# Shaping a minibinder against PhnB protein

A methionine on a short helix of PhnB protein, the target, offers a binder both a flexible hydrophobic side chain and a backbone available for hydrogen bonding. Nearby lie strands rich in methionines and aromatic rings, and loops bearing acidic residues.

Target sequence: MVCSPDAADRRPLATPERTVTTHMNTYLIFDGETRAAMELYQSILGGTLDVMTFGDMGMEGPAADGVMHAFLHTDGGLRLMASDGGPDNEVVHGTDVAIALNGDAEDEATLRGWYDAFSAAGTVDVPLEKQMWGALFGQVTDPFGIAWMFNVASGDEPGA

Starting minibinder, 87 residues: QLLKIRFSPGSTREEKLLAIYEFMLEALESGNKESLEEARKEFKDDKKLRKVFEKGLKMIKNYPEFGKQVAVRPFRILLKLAEKEEQ

Predicted structure:
């Protein structure tokens, strides 16, 4: 179209494709159990666990051991954040939310191992078994009240 | 524009910690990251408070992509805990 005096500058303009800044992350809230829960998750899932306590920010006394922020991240891309709730924040874990750990057929050994470790620590809601469509599925509620689902896609080989 | 942190003469350790918590929360809520960086200079003479400030700053810097609300909540809890210890 018609160009301004700057139209002689033929450099491509940057597109504004990065205007979307929304994202979603898992963030767990516990009532004093954040360190124990995140350590359990690290022992099962691996990865690096960073924990900052209220004591790290100078708090003394019983509150000092509370977790102000915790972050578990694994080489496989799992990212979990958590913290302890405040003194006025009641924590209730329901049965209507679960964290799903998914993999394809090549991840079966990994997901079976995760399921076994979670089931040993918690309560099996749905045993890890092959479904009609060929995928493995299971569910465990951990000792801290968090529900975990395990799903291994069959890759559409026989029985998919 | 820049937020500044100041300590009254004779402030106790607890009063200084409360001021740090309030300063960091205010800087987070206003998006004033430059003030956090500039305030590092105010702790040259107090190694313990400097460590506290640097830990808080590290937490804030490590999670810039989560927006201010993720970092704000832990600091609000920290402030509430500090206020209850005065009882």
């Amino acid at each position: 179209m018609v160009c301004s005096p700057d139209a002689a500058d033929r450099r491509p303009l940057a597109t504004p494709e990065r205007t979307v800044t929304t994202h979603m992350n898992t963030y767990l809230i516990f009532d004093g159990e954040t360190r124990a829960a995140m350590e359990l998750y690290q022992s099962i899932l691996g990865g690096t666990l960073d924990v900052m306590t209220f004591g790290d920010m100078g708090m003394e006394g019983p509150a000092a051991d509370g977790v102000m922020h915790a972050f578990l991240h694994t080489d496989g891309g799992l990212r979990l954040m958590a913290s302890d709730g405040g003194p006025d924040n009641e924590v209730v874990h329901g049965t209507d939310v679960a964290i799903a750990l998914n993999g394809d057929a090549e991840d079966e050994a990994t997901l079976r191992g995760w399921y076994d470790a979670f089931s040993a620590a918690g309560t099996v809601d749905v045993p890890l078994e092959k479904q009609m469509w060929g995928a493995l599925f299971g569910q465990v509620t951990d000792p801290f009240g968090i529900a975990w689902m395990f799903n291994v896609a069959s890759g559409d080989e026989p029985g998919a | 524009q820049l937020l500044k942190i100041r300590f009254s003469p004779g402030s106790t350790r607890e009063e200084k910690l409360l001021a740090i918590y309030e300063f960091m929360l205010e800087a987070l809520e206003s998006g004033n990251k430059e003030s956090l960086e500039e305030a590092r200079k105010e702790f040259k003479d107090d190694k313990k408070l400097r460590k506290v400030f640097e830990k808080g700053l590290k937490m804030i810097k490590n999670y810039p992509e989560f927006g201010k609300q993720v970092a704000v909540r832990p600091f609000r809890i920290l402030l509430k805990l500090a206020e209850k210890e005065e009882q």

All structures and binding effects here are computed predictions, not measurements. Each round makes several swaps in the parent sequence, the best design so far, so an outcome belongs to the whole set.

## Round 1: p.Tyr21Ile/p.Pro74Val

Binder Tyr21, in helix 1, rests on that helical methionine, target Met57, and hydrogen-bonds to its backbone. Binder Pro74, in helix 4, touches target Met68.

The predicted effect on binding is strongly detrimental, and the parent sequence stays. No reliable complex emerges; isoleucine's lack of a hydrogen-bonding side chain is one possible cause.

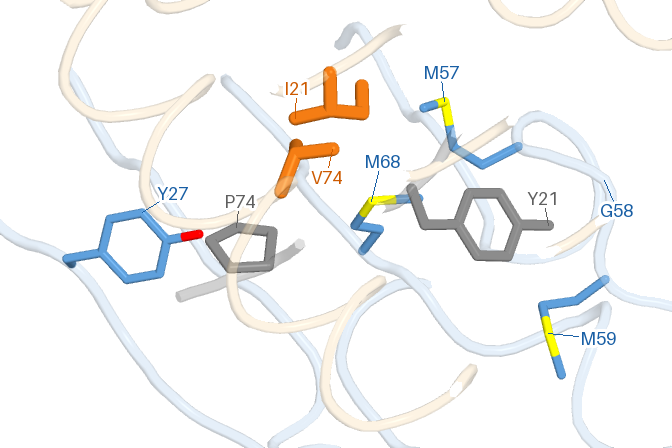
Swaps p.Tyr21Ile/p.Pro74Val near target Met57 and Met68, with old side chains gray, new ones orange and target residues blue. Here and below, any dashes link polar atoms that lie close in one sampled model; the text goes by what most predictions agree on, which may be fewer bonds.

## Round 2: p.Met59Trp/p.Leu78Phe/p.Lys84Asp

Binder Met59, in helix 3, touches target Met52, Met68 and His69. In helix 4, binder Leu78 sits among target Phe54, Met57, Met59 and Met68, while binder Lys84 pairs with target Asp88.

Predicted binding deteriorates sharply, so the variant is dropped. Its placement is uncertain, but the larger rings may crowd the interface, and aspartate may repel target Asp88.

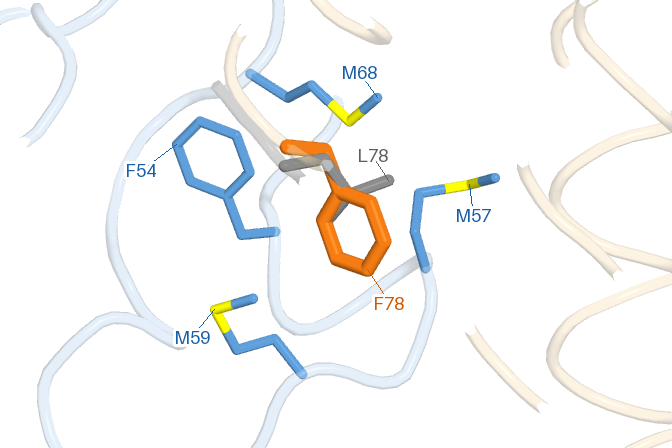
Swap p.Leu78Phe among target Phe54, Met57, Met59 and Met68.

## Round 3: p.Met59Val/p.Ile77Tyr/p.Glu85Lys

Binder Met59 lies on the target's strands. In helix 4, binder Ile77 covers target Phe54, Gly85 and Gly86, and binder Glu85 touches target Met59.

If these swaps are made, the binder is expected to bind worse, so none is kept. Lys85 gains a salt bridge to target Glu60, but Val59 misses target Met68 and Tyr77 misses target Gly86. Lost packing may outweigh the new charge pair.

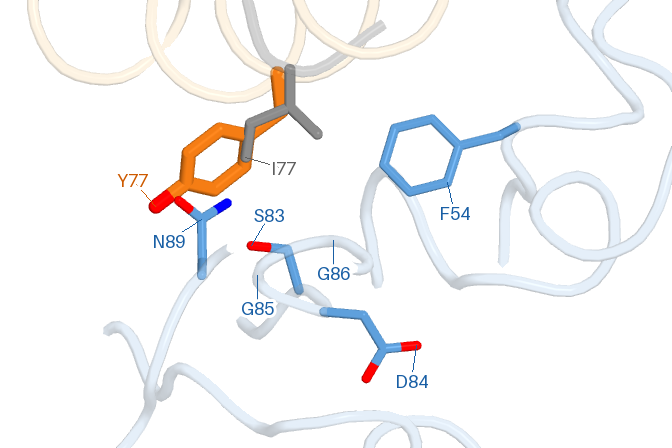
Swap p.Ile77Tyr beside target Phe54, Gly85 and Gly86.

## Round 4: p.Tyr63Met/p.Ile77Asn/p.Leu81Tyr

Binder loop residue Tyr63 touches target His69, Phe71 and Met81. Binder Ile77 and Leu81 share target Phe54, with Leu81 also reaching target Met59, Ala63 and Pro87.

The computed verdict is roughly neutral, and the parent sequence stands. The binder shifts: Met63 keeps only target His69, Asn77 hydrogen-bonds to the target's Gly85 backbone, and Tyr81 meets target Pro87 and Asp88. Gains and losses seem to cancel.

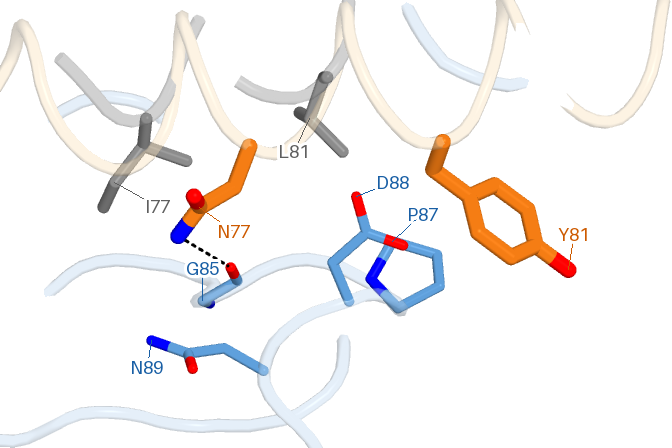
Swaps p.Ile77Asn/p.Leu81Tyr near target Gly85, Pro87 and Asp88, with the old binder superposed on the new pose.

## Round 5: p.Tyr21Leu/p.Gly56Arg/p.Pro74Met

Binder Tyr21 holds target Met57, binder Gly56 just grazes target Met52 and Met57, and binder Pro74 meets target Met68.

This combination is predicted to bind far more loosely and is discarded. No dependable pose explains why, though leucine forfeits a hydrogen bond and arginine may not fit where glycine sits.

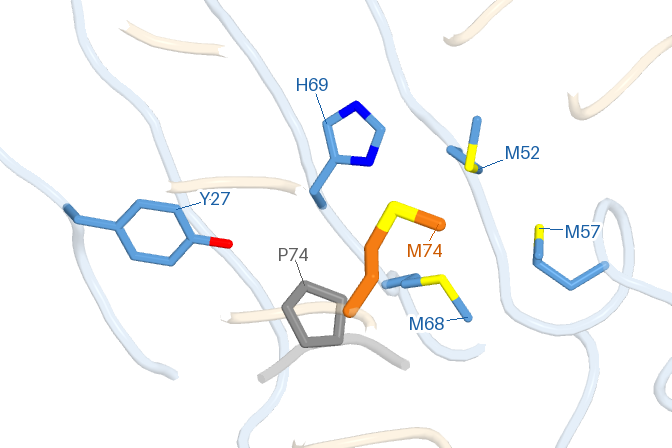
Swap p.Pro74Met near target Tyr27, Met68 and His69.

## Round 6: p.Tyr21Glu/p.Tyr63Phe/p.Phe66Trp

Three binder rings change: Tyr21 on target Met57, Tyr63 on target His69, Phe71 and Met81, and Phe66 on target Asn25 and Met81.

Once these swaps are in, modelled binding is much weaker, and the parent sequence remains. The binder finds no convincing position. Removing two hydroxyls or enlarging a loop ring could contribute.

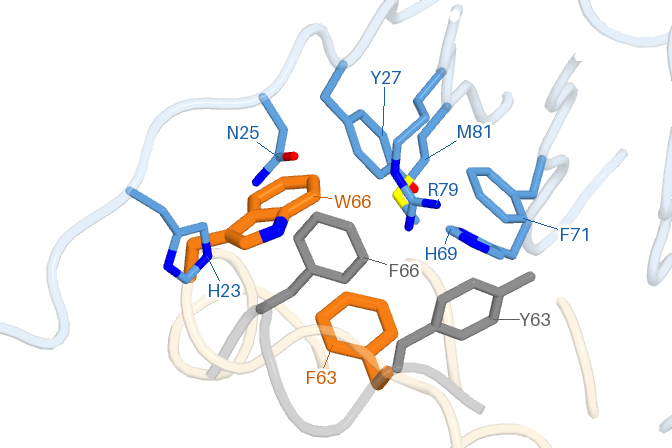
Swaps p.Tyr63Phe/p.Phe66Trp near target Asn25, His69 and Met81, with the variant superposed on the earlier pose.

## Round 7: p.Val52Ile/p.Met59Phe/p.Arg73Phe

In helix 3, binder Val52 touches target Met57, and binder Met59 lies on the strands. Binder Arg73, in helix 4, contacts target Ile29 and hydrogen-bonds to target Ser83.

The predicted effect is favorable, and this becomes the parent sequence. Ile52 extends to target Gly58, Phe59 covers target Met52 and His69, and Phe73 meets target Tyr27 and Ile29. The added nonpolar surface plausibly repays the lost hydrogen bond.

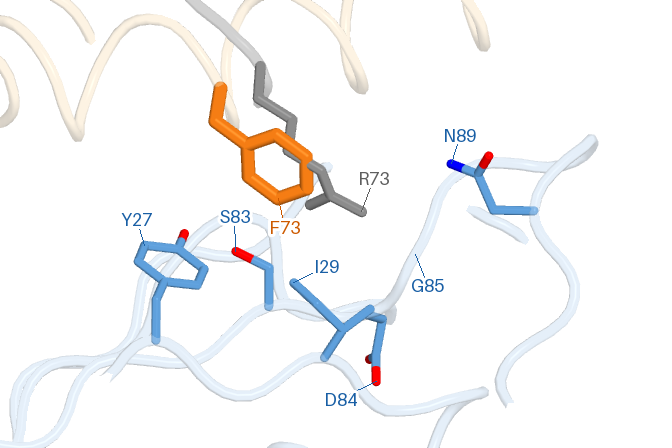
Swap p.Arg73Phe beside target Tyr27, Ile29 and Ser83.

## Round 8: p.Phe59Gln/p.Leu81Ala

Binder Phe59 rests against target Met52 and His69, and binder Leu81 against target Phe54 and Pro87.

For this variant, predicted binding deteriorates greatly, so it is set aside. The complex cannot be placed confidently, but a polar amide and a lone methyl group probably leave both patches poorly covered.

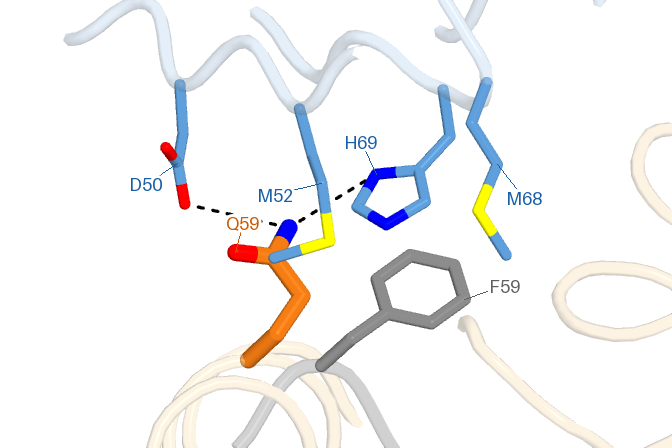
Swap p.Phe59Gln near target Met52, Met68 and His69.

## Round 9: p.Val70Ile/p.Pro74Glu/p.Ile77Asn

Along binder helix 4, Val70 touches target Tyr27, Pro74 touches target Met68 and His69, and Ile77 touches target Phe54 and Gly85.

With these swaps, the binder is expected to bind better, and all three carry forward. Glu74 hydrogen-bonds to target Tyr27 and His69, Ile70 adds target Met81, and Asn77 adds target Gly86. The carboxylate likely satisfies polar groups on those two rings, and removing proline may also steady the helix.

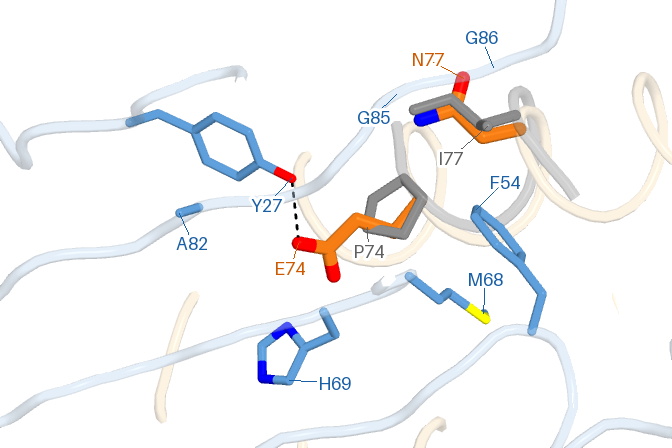
Swaps p.Pro74Glu/p.Ile77Asn near target Tyr27, Phe54, His69 and Gly86.

## Round 10: p.Asn77Arg/p.Leu81Tyr

Binder Asn77 fits against target Phe54, Gly85 and Gly86, while binder Leu81 spans target Phe54 and Pro87.

The computed verdict is detrimental, and neither swap is kept. Arg77 trades that packing for hydrogen bonds to the target backbone at Met68 and Asp84, and Tyr81 touches target Phe54 and Met59. Binder Phe66 and Glu74 lose contacts, suggesting that the added bulk disturbs neighboring packing.

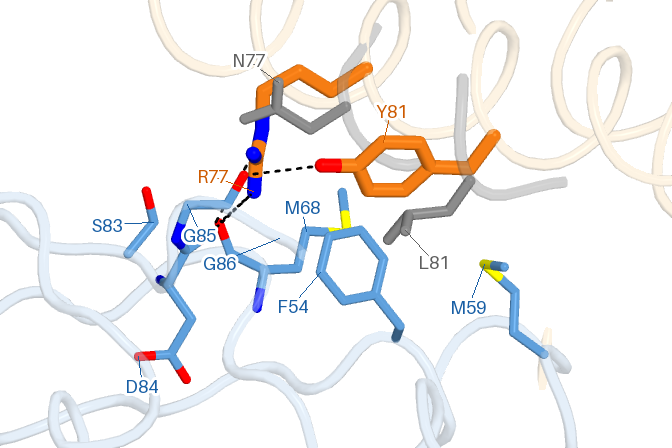
Swaps p.Asn77Arg/p.Leu81Tyr near target Phe54, Met59, Met68 and Asp84.

## Round 11: p.Glu14Ile/p.Leu81Tyr

Binder Glu14, in helix 1, sits near the similarly charged target Glu60. Binder Leu81 still spans target Phe54 and Pro87.

This variant is predicted to bind more tightly and becomes the parent sequence. Ile14 contacts target Met59, while Tyr81 spreads over target Phe54, Met59, Ala63, Gly86 and Pro87. Relieved repulsion and broader packing may both help. Since rounds 4 and 10 include Tyr81 without a gain, its value may depend on the surrounding residues.

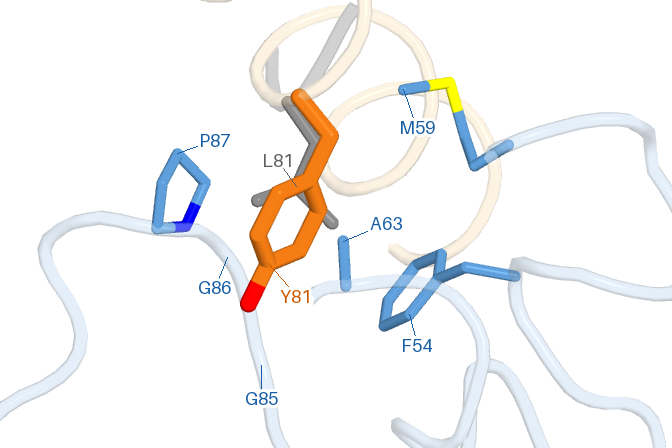
Swap p.Leu81Tyr among target Phe54, Met59, Ala63 and Pro87.

## Round 12: p.Arg13Asn/p.Tyr21His/p.Glu74Tyr

Binder Arg13 hydrogen-bonds to the target's Gly58 backbone and pairs with target Glu60. Binder Tyr21 bonds to target Met57, and binder Glu74 to target Tyr27 and His69.

Once all three change, predicted binding is far looser, so the parent sequence holds. No trustworthy pose results. The replacements can all form hydrogen bonds, but probably lack the required reach or geometry.

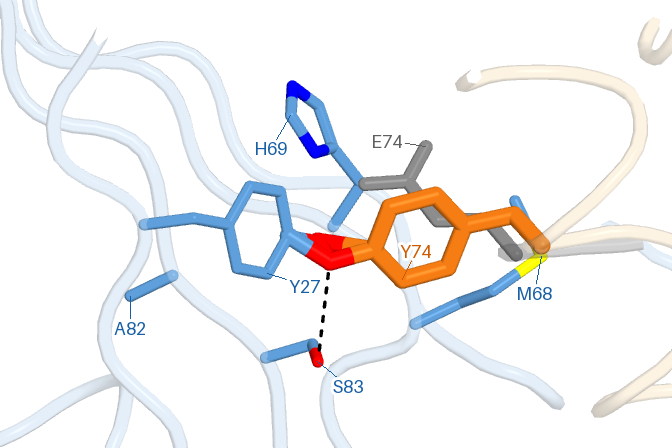
Swap p.Glu74Tyr near target Tyr27, Met68 and His69.

## Round 13: p.Phe73Arg/p.Glu74Ser/p.Tyr81Leu

Binder Phe73 and Glu74 share target Tyr27, while binder Tyr81 covers the patch between target Phe54 and Pro87.

The modelled effect is strongly detrimental, and the swaps are rejected. Arg73 hydrogen-bonds to target Tyr27 and Ser83, but Ser74 keeps only target Met68, and Leu81 only target Phe54. The shorter side chains apparently give up more than arginine supplies.

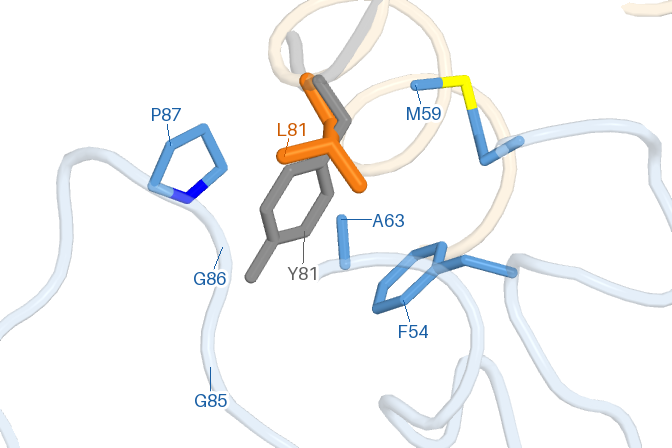
Swap p.Tyr81Leu among target Phe54, Met59, Ala63 and Pro87.

## Round 14: p.Arg13Lys/p.Tyr21Phe/p.Tyr81Val

Binder Arg13 and Tyr21 hydrogen-bond to the target backbone at Gly58 and Met57, respectively. Binder Tyr81 bridges target Phe54 and the nearby loops.

Computed binding deteriorates steeply, leaving the parent sequence in place. Lys13 retains only the salt bridge to target Glu60, Phe21 makes no stable contact, and Val81 reaches just target Phe54 and Met59. Even conservative swaps may be costly when they remove bonds to the backbone.

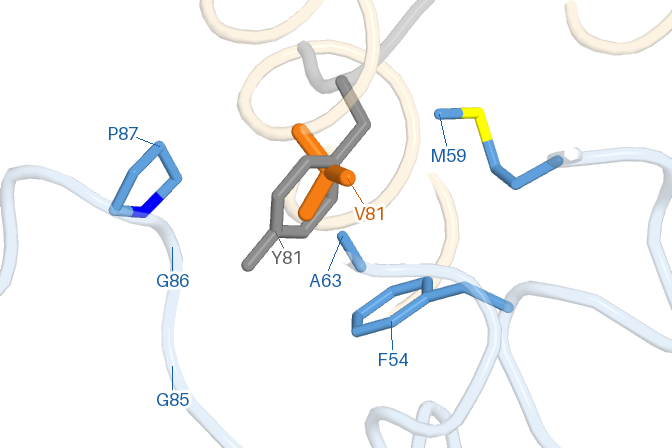
Swap p.Tyr81Val near target Phe54, Met59 and Pro87.

## Round 15: p.Arg13Tyr/p.Met24Tyr/p.Pro64Leu

Binder Arg13 engages target Gly58 and Glu60, binder Met24 brushes target Met57, and binder loop residue Pro64 lies on target Phe71 and Met81.

If these swaps are made, binding is expected to worsen, so they are dropped. Tyr13 keeps the backbone hydrogen bond but loses the salt bridge, Tyr24 stays peripheral, and Leu64 loses steady contact. These losses probably dominate, although binder Lys48 now pairs with target Glu60.

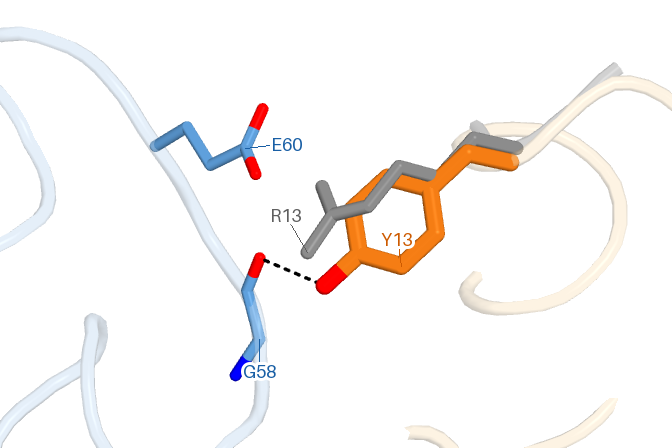
Swap p.Arg13Tyr beside target Gly58 and Glu60.

## Round 16: p.Arg13Leu/p.Ala82Ser/p.Glu85Asp

Binder Arg13 holds target Gly58 and Glu60. Between them, target Met59 meets binder Glu85 and, faintly, binder Ala82.

The computed verdict is severely detrimental, and nothing carries forward. With no reliable pose, the cause is uncertain, although leucine can make neither of arginine's polar interactions.

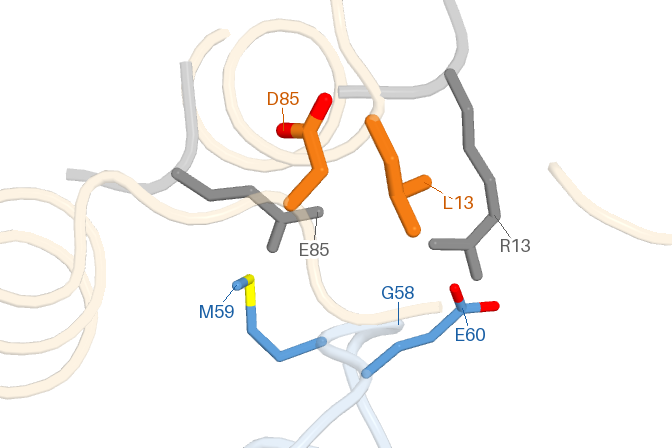
Swaps p.Arg13Leu/p.Glu85Asp near target Gly58, Met59 and Glu60, with the variant superposed on the earlier pose.

## Round 17: p.Phe59Thr/p.Phe66Asn/p.Phe75Leu

Three binder phenylalanines change: Phe59 on target Met52, Met68 and His69; Phe66 on target His23, Asn25, Phe71, Arg79 and Met81; and Phe75 on target Met57 and Met68.

This binder is predicted to bind more loosely and is not retained. Asn66 hydrogen-bonds to target His23 and the target's Thr21 backbone but gives up most of the ring's packing. Thr59 loses target Met68, and Leu75 loses target Met57. Polar bonds seem an incomplete substitute for aromatic coverage.

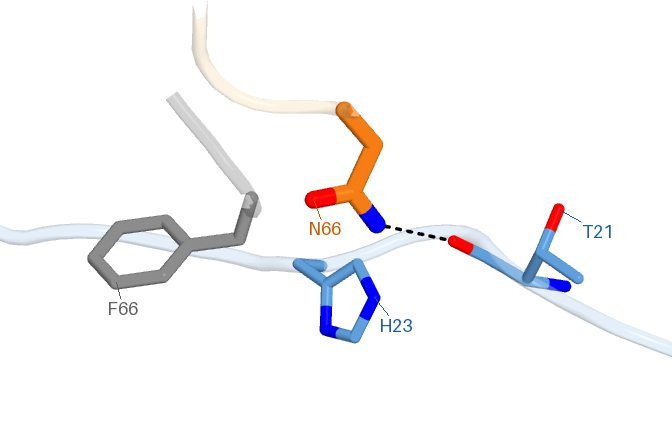
Swap p.Phe66Asn near target Thr21 and His23, with the old binder superposed on the new pose.

## Round 18: p.Leu17Ala/p.Lys80Glu

Binder Leu17, in helix 1, lies against target Gly58, and binder Lys80, in helix 4, against target Pro87.

Once both change, modelled binding is far weaker, and the parent sequence stays. Ala17 touches target Met57 and Glu80 keeps target Pro87, but binder Tyr21 loses its backbone hydrogen bond. Leucine may help position that tyrosine, and glutamate may be unwelcome near target Asp88.

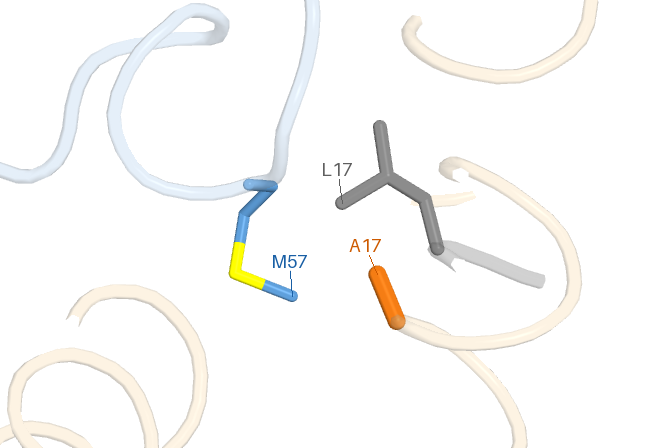
Swap p.Leu17Ala near target Met57, with the old binder superposed on the new pose.

## What the target wants from a binder

The best design comes from round 11, includes the swaps of rounds 7 and 9, and is predicted to bind far better than the start.

Final sequence: QLLKIRFSPGSTRIEKLLAIYEFMLEALESGNKESLEEARKEFKDDKKLRKIFEKGLKFIKNYPEFGKQIAVFEFRNLLKYAEKEEQ

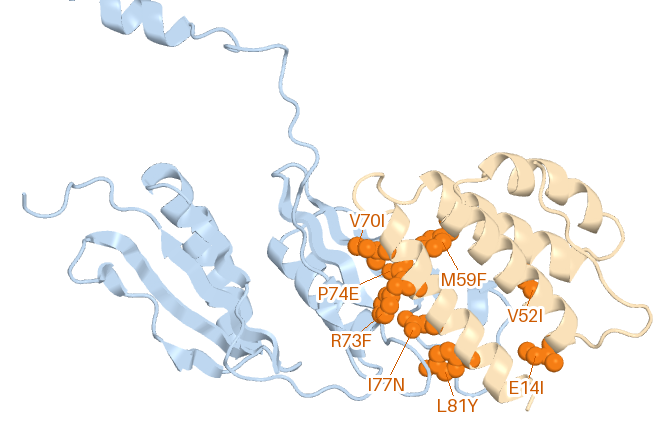
The final complex, with the target pale blue, the binder pale orange and side chains that differ from the start as orange spheres.

In binder helix 1, the predictions favor Arg13 and Tyr21 for hydrogen bonds to the target backbone, with arginine also pairing with target Glu60. Nonpolar binder residues Ile14, Leu17 and, from helix 3, Ile52 cover the stretch from target Met57 to Met59.

Over the target's strands and helix, they favor hydrophobic coverage from binder Phe59, Pro64, Phe66, Ile70, Phe73, Phe75 and Leu78. Polar residues suit places with specific partners: binder Glu74 at target Tyr27 and His69, and compact Asn77 at the target's Gly86 backbone. In this setting, a broad Tyr81 ring spans target Phe54 and Pro87, while binder Lys84 pairs with target Asp88.

The predictions argue against replacing binder Arg13 or Tyr21, shrinking positions 17, 66 or 81, putting bulky residues at 77, or placing acids at 80 or 84. At binder position 59, variants with smaller, polar or oversized side chains all fare worse. Because the swaps come in groups, each preference remains an inference.